Interviewer: The target is a minor tail protein from Gaiavirus, possibly just one domain: MRTRTLEVIAPITPDMEVDVLRWLNRESFEIMAEDRGLMVIDYIETELDPKTISRESRELMPDARWVEFKVVCKYQPEIEELLNQHLGRQDD

The starting nanobody, numbered sequentially rather than by an antibody scheme, is: QVQLQESGGGLVQAGGSLRLSCVASGRTDDDDIAVWFRQAPGKERKFVAAILAGRTRYAESVKGRFTISRDNAKNTVHLQMNSLKPEDTAVYYCHSIDFFNAFKYWGKGTQVTVSS

Predicted complex (target, then binder):
């Protein structure tokens, strides 16, 4: 088994906190990971200082707080190439 | 780079229907979470509907009238809006969270205007 940490940053508006907060949690990331052959073994949420977010993003969603989700996954070696296509080798 | 484009807005009479589409351009395998927001002039952006793996959520003000769905074959998310009311007038935005690419996808919006 191999391990990789995925980092997801998302804006959460007050309306999203009521309806969507249940979706941006460990269980939701477990569902998304499982569909891709990954198993979540650790999960950390960190609220980011708005100053670390680009001005363009803050102006687009001025009432959002920004959360970083660190999702630690383990996986079988045979999916390594697929993960590299999405994570380490992408121009995003 | 992945970009979202909203379409399907327009002017419609109260009681009418519109179908909004949100399509990803460029490389995408799957969108995990898609969310529709709306913003009326001078007001805050408000949640409308979300879809994750076939599960859906709706703002109370649109339940029973709006339906969010996903066409996996075309990588397109739809918002079917029925029984439209003047208070539904807004710019509608599509937002996507991809498990691998973080939260970096959003559209420029499409205008919906509902006249009485």
């Amino acid at each position: 088994m191999r391990t990789r940490t995925l980092e997801v940053i998302a804006p959460i508006t007050p309306d999203m906190e009521v309806d969507v907060l249940r979706w941006l949690n460990r269980e939701s990331f477990e569902i998304m990971a499982e569909d891709r052959g990954l198993m979540v073994i650790d999960y950390i949420e960190t609220e980011l200082d708005p100053k670390t977010i680009s001005r363009e993003s803050r102006e687009l969603m001025p009432d959002a707080r920004w959360v970083e989700f660190k999702v630690v996954c383990k996986y079988q070696p045979e999916i390594e190439e697929l993960l590299n296509q999405h994570l380490g080798r992408q121009d995003d | 780079q992945v970009q979202l484009q909203e379409s399907g807005g327009g002017l419609v009479q109260a009681g009418g229907s519109l179908r909004l589409s949100c399509v990803a351009s460029g490389r995408t395998d799957d969108d995990d979470i898609a969310v529709w927001f709306r913003q009326a002039p001078g007001k805050e952006r408000k949640f409308v509907a979300a879809i994750l793996a076939g599960r859906t959520r709706y703002a109370e003000s649109v339940k029973g009238r709006f339906t969010i769905s996903r066409d996996n074959a075309k990588n397109t998310v739809h918002l079917q809006m029925n029984s439209l009311k003047p208070e539904d007038t807004a710019v509608y935005y599509c937002h996507s969270i991809d498990f691998f690419n973080a939260f970096k996808y959003w559209g420029k919006g499409t205008q919906v205007t509902v006249s009485s």

How does it sit?

Designer: The model cannot place it reliably on the target. Every structure and binding effect here is computed, not measured.

Interviewer: What about the binder mutations R57H in CDR2 and I97R in CDR3?

Designer: Neither original residue has a known partner. The variant ranks worse and remains unplaced, so contacts offer no explanation.

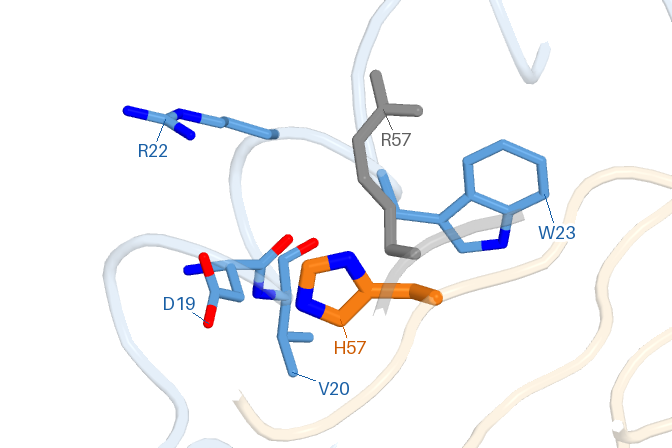
R57H near target D19 and W23, with old side chains gray, new ones orange and target residues blue in all close-ups. In every panel, a dashed line is a polar contact in that particular model; only those that persist from model to model count as bonds in the text.

Interviewer: And T56V in CDR2 with F99D in CDR3?

Designer: Again there are no starting contacts to consult. This is a predicted loss, with no dependable pose to show why.

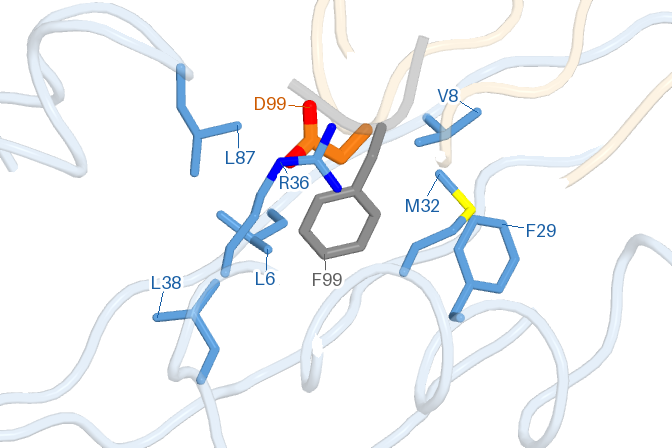
F99D near target V8, F29 and M32.

Interviewer: Suppose D32W and I33L in CDR1 accompany F100V in CDR3?

Designer: Their original surroundings are unknown too. The set is predicted to be tolerated, but placement stays uncertain and it is not kept.

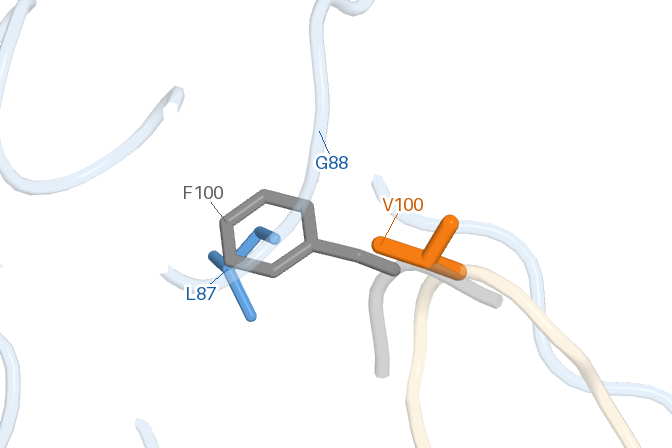
F100V near target L87 and G88, with the old binder laid onto the new pose.

Interviewer: L52M alone, in CDR2?

Designer: The leucine has no established contact. Flexible methionine ranks about the same and settles no pose, so the starting design remains the parent sequence.

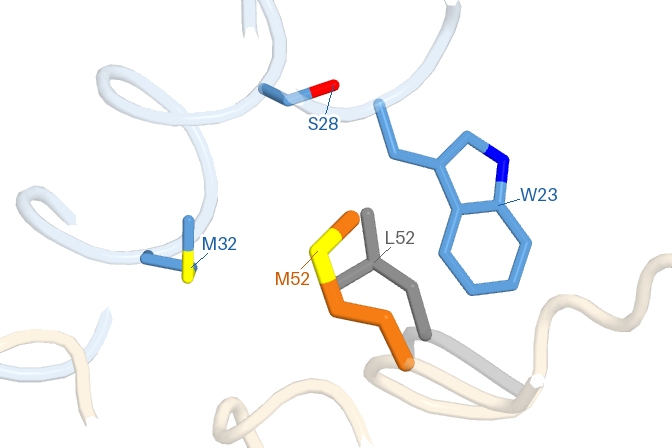
L52M near target W23, S28 and M32.

Interviewer: How about D29T in CDR1 with F99E?

Designer: Neither old side chain can be located against the target. The variant is less likely to bind, by the model, and its pose is too uncertain to suggest a cause.

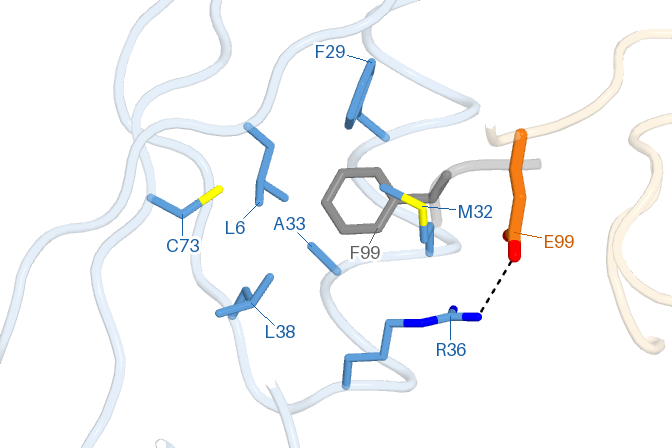
F99E near target F29, M32 and R36.

Interviewer: What of D29F, R57S and, in CDR3, N101R?

Designer: These residues also start without known partners. The variant ranks better and becomes the parent sequence. It has a credible pose: binder S57 hydrogen-bonds to target D19 and lies against W23, while binder R101 hydrogen-bonds to the target's H86 backbone. Binder F29 makes no consistent contact. Serine may fit where arginine is too long, but the mutations share the credit.

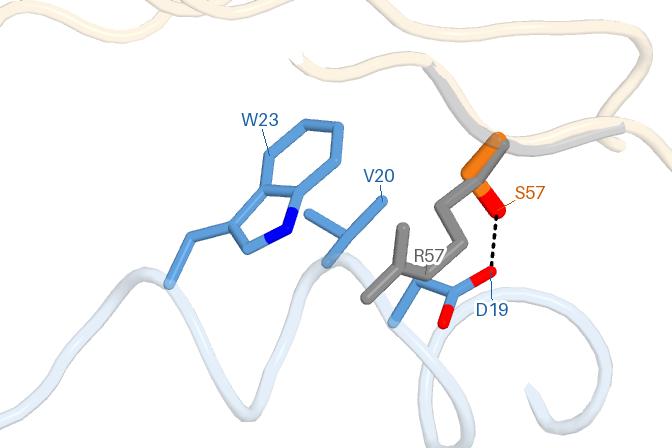
R57S near target D19, V20 and W23, with the old binder laid onto the new pose.

Interviewer: Then A50Y and L52W in CDR2, with F103Q in CDR3?

Designer: Binder A50 and L52 rest against target W23, and F103 has no regular partner. The combination is predicted to weaken binding, and the pose dissolves. Larger rings may crowd W23, though F103Q could contribute.

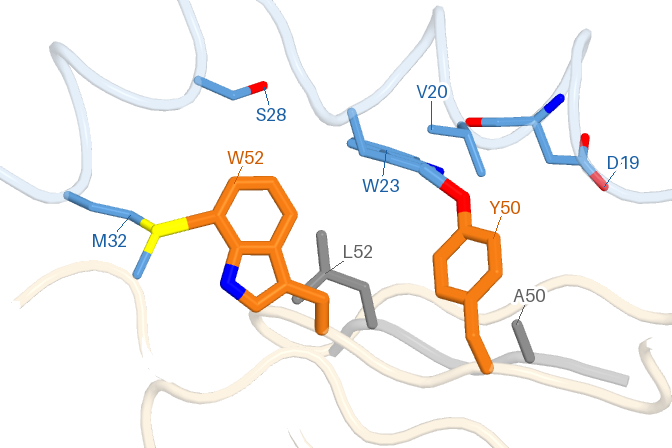
L52W and A50Y near target V20, W23 and M32.

Interviewer: What if I33V is paired with L52M?

Designer: Binder I33 touches target V20, W23 and L24, and L52 touches W23. This is a predicted gain, and both are carried forward. V33 retains only W23, while M52 reaches target M32 as well. Binder D31 also meets M32, although R101 loses its hydrogen bond. Shortening one hydrophobic side chain and lengthening another may improve the fit around W23.

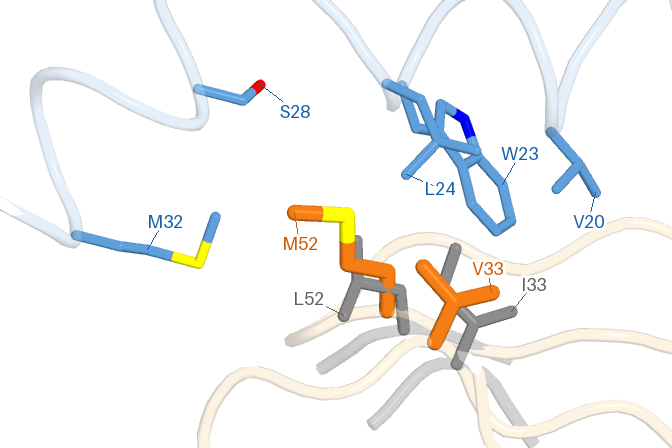
I33V and L52M near target W23, L24 and M32.

Interviewer: R55D, in CDR2?

Designer: The binder's arginine lies against target W23. Aspartate ranks worse. It still touches W23, so lost contact is not the explanation; perhaps an aromatic ring prefers a long, positive neighbor to a short, negative one.

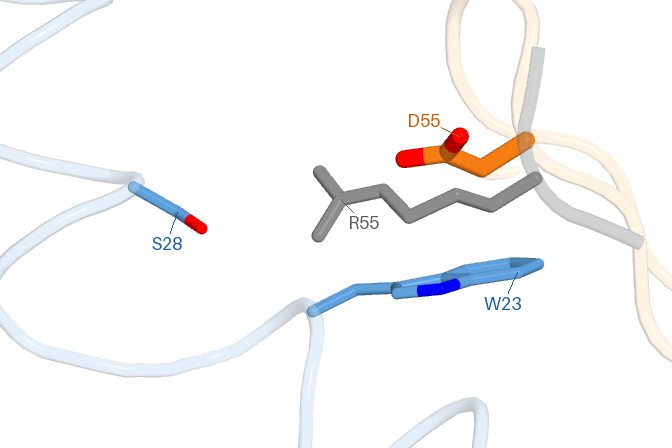
R55D near target W23 and S28.

Interviewer: And reverting position 33 with V33I?

Designer: The valine touches only target W23. Restoring isoleucine is predicted to be damaging, even though contacts with V20 and L24 return. This isolates a preference for valine in this background, possibly because it lets its neighbors sit more comfortably.

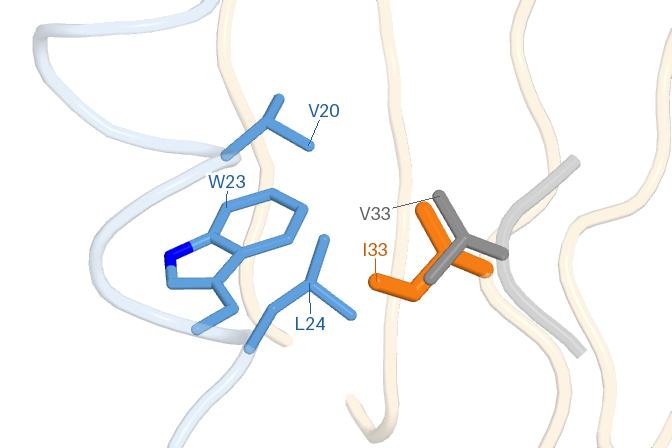
V33I near target V20, W23 and L24.

Interviewer: How does S57R with F99Y fare?

Designer: Binder S57 hydrogen-bonds to target D19 and touches W23, while F99 nestles against target L24, F29 and M32. The variant ranks far worse, with no reliable placement. Arginine may be too large, or tyrosine's hydroxyl may be unwelcome among hydrophobic residues.

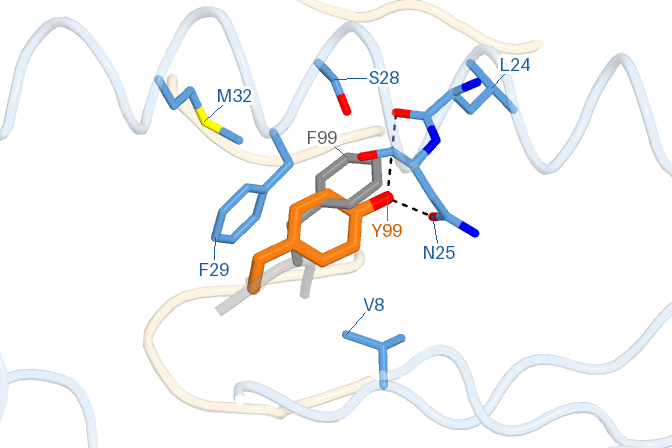
F99Y near target L24, F29 and M32.

Interviewer: What about D31V in CDR1 and A102I in CDR3?

Designer: Binder D31 touches target M32 and forms a salt bridge with R36, while A102 grazes target E7. The predicted loss is large, and the pose becomes uncertain. Valine cannot form that salt bridge, and isoleucine may crowd the strand carrying E7. Either could be responsible.

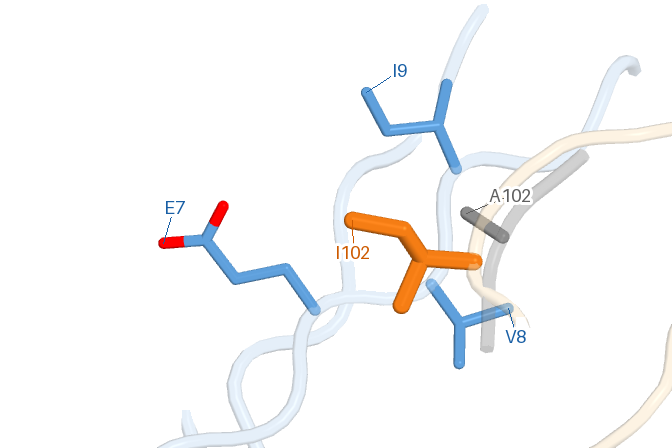
A102I near target E7, V8 and I9.

Interviewer: And R55G with S57H?

Designer: Both binder residues touch target W23, and S57 also bonds to D19. This variant is much less likely to bind, by the model, and cannot be placed with confidence. Glycine removes a side chain from W23, while histidine may be too bulky for the serine's spot.

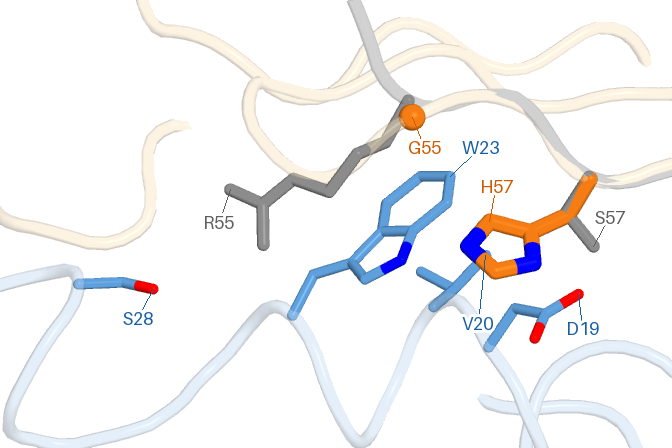
S57H and R55G near target D19 and W23, with the variant laid onto the earlier pose.

Interviewer: A102S by itself?

Designer: The alanine just brushes target E7. Serine is predicted to be advantageous and joins the parent sequence, yet makes no consistent contact itself. Binder F29 now meets target D35, and binder D31 touches target I31 and hydrogen-bonds to the M32 backbone, while binder M52 leaves M32. The benefit may be indirect, through the loop's seating.

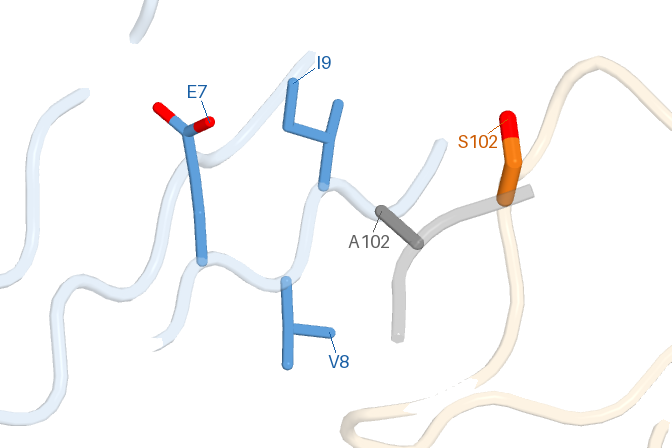
A102S near target E7, V8 and I9.

Interviewer: What happens with S57D, F99E and F103I?

Designer: Binder S57 still bonds to target D19. F99 now sits among target residues including L6, V8, F29 and M32, and F103 touches target I9 and W66. The set is predicted to weaken binding greatly, leaving no trustworthy pose. Aspartate could repel D19, and glutamate would put charge into a largely hydrophobic patch, though their effects cannot be separated.

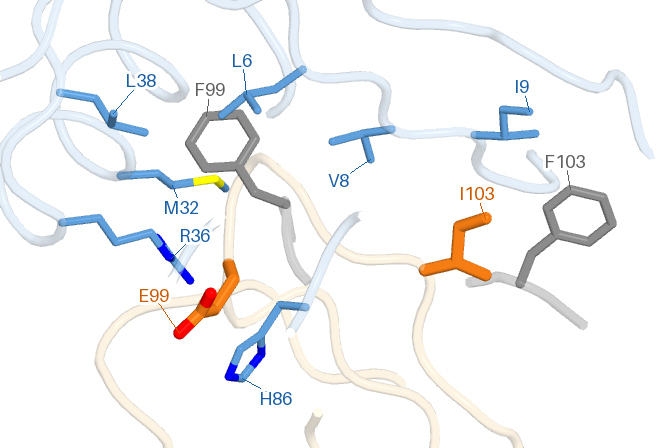
F99E and F103I near target V8, I9 and M32, with the variant laid onto the earlier pose.

Interviewer: And R27K in CDR1 with F103A?

Designer: Binder R27 has no regular partner, while F103 leans on target I9 and W66. The variant ranks far better and is kept. The pose shifts: K27 still lacks a partner, and A103 only skims target V8. Binder D30 gains a salt bridge with target R36, binder R45 meets target M61, and binder M52 reaches target L24. Binder F29 leaves target D35 and R36, and binder D31 leaves target I31. Removing the ring may permit this reseating, but R27K's share is unknown.

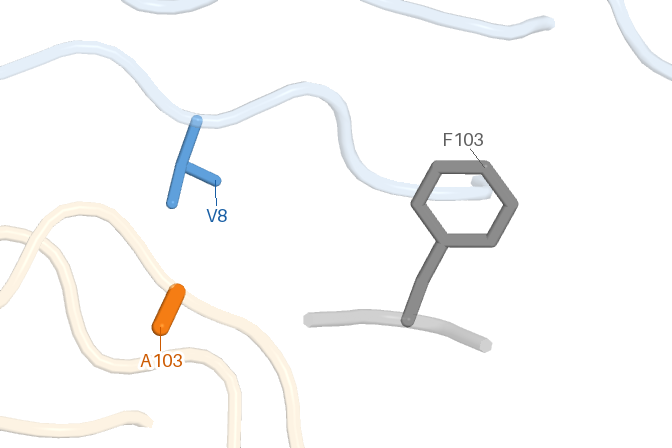
F103A near target V8, with the old binder laid onto the new pose.

Interviewer: Which design is best overall?

Designer: That one, which ranks far better than the start and has a confidently predicted interface. It carries R27K, D29F, I33V, L52M, R57S, N101R, A102S and F103A: QVQLQESGGGLVQAGGSLRLSCVASGKTFDDDVAVWFRQAPGKERKFVAAIMAGRTSYAESVKGRFTISRDNAKNTVHLQMNSLKPEDTAVYYCHSIDFFRSAKYWGKGTQVTVSS

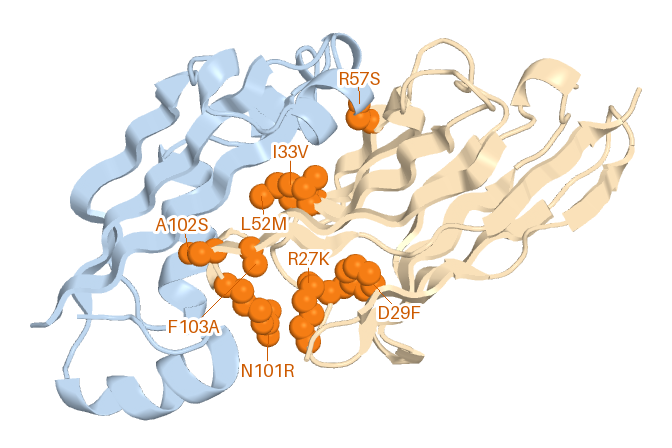
The final complex, with the target pale blue, the binder pale orange and side chains that differ from the start as orange spheres.

Interviewer: What does this target want from a binder?

Designer: The predictions favor a close fit around the target's helical W23, supplied by small A50, flexible M52, long R55 and compact S57, which hydrogen-bonds to target D19. Valine is preferred to isoleucine at binder position 33.

The binder's aromatic F99 and F100 cover hydrophobic surface: F99 on target V8, L24, F29 and F69, and F100 on L6, M32, A33, L38 and L87. Nearby, acidic binder D30 and D31 pair with target R36. Small residues appear to suit binder positions 102 and 103, with S102 and K104 hydrogen-bonding to the target strand's backbone at E7 and I9. Binder R101 bonds to the H86 backbone.

The framework contributes too, though no variant tests it. Binder F37, R45 and W106 surround target M61, F47 covers target M16 and V20, and K46 pairs with target D63.

The predictions disfavor aspartate at binder position 55. On weaker evidence, from combined mutations, they also disfavor large rings at 50 and 52, bulk or acid at 57, polar replacements at 99, and losing D31's charge.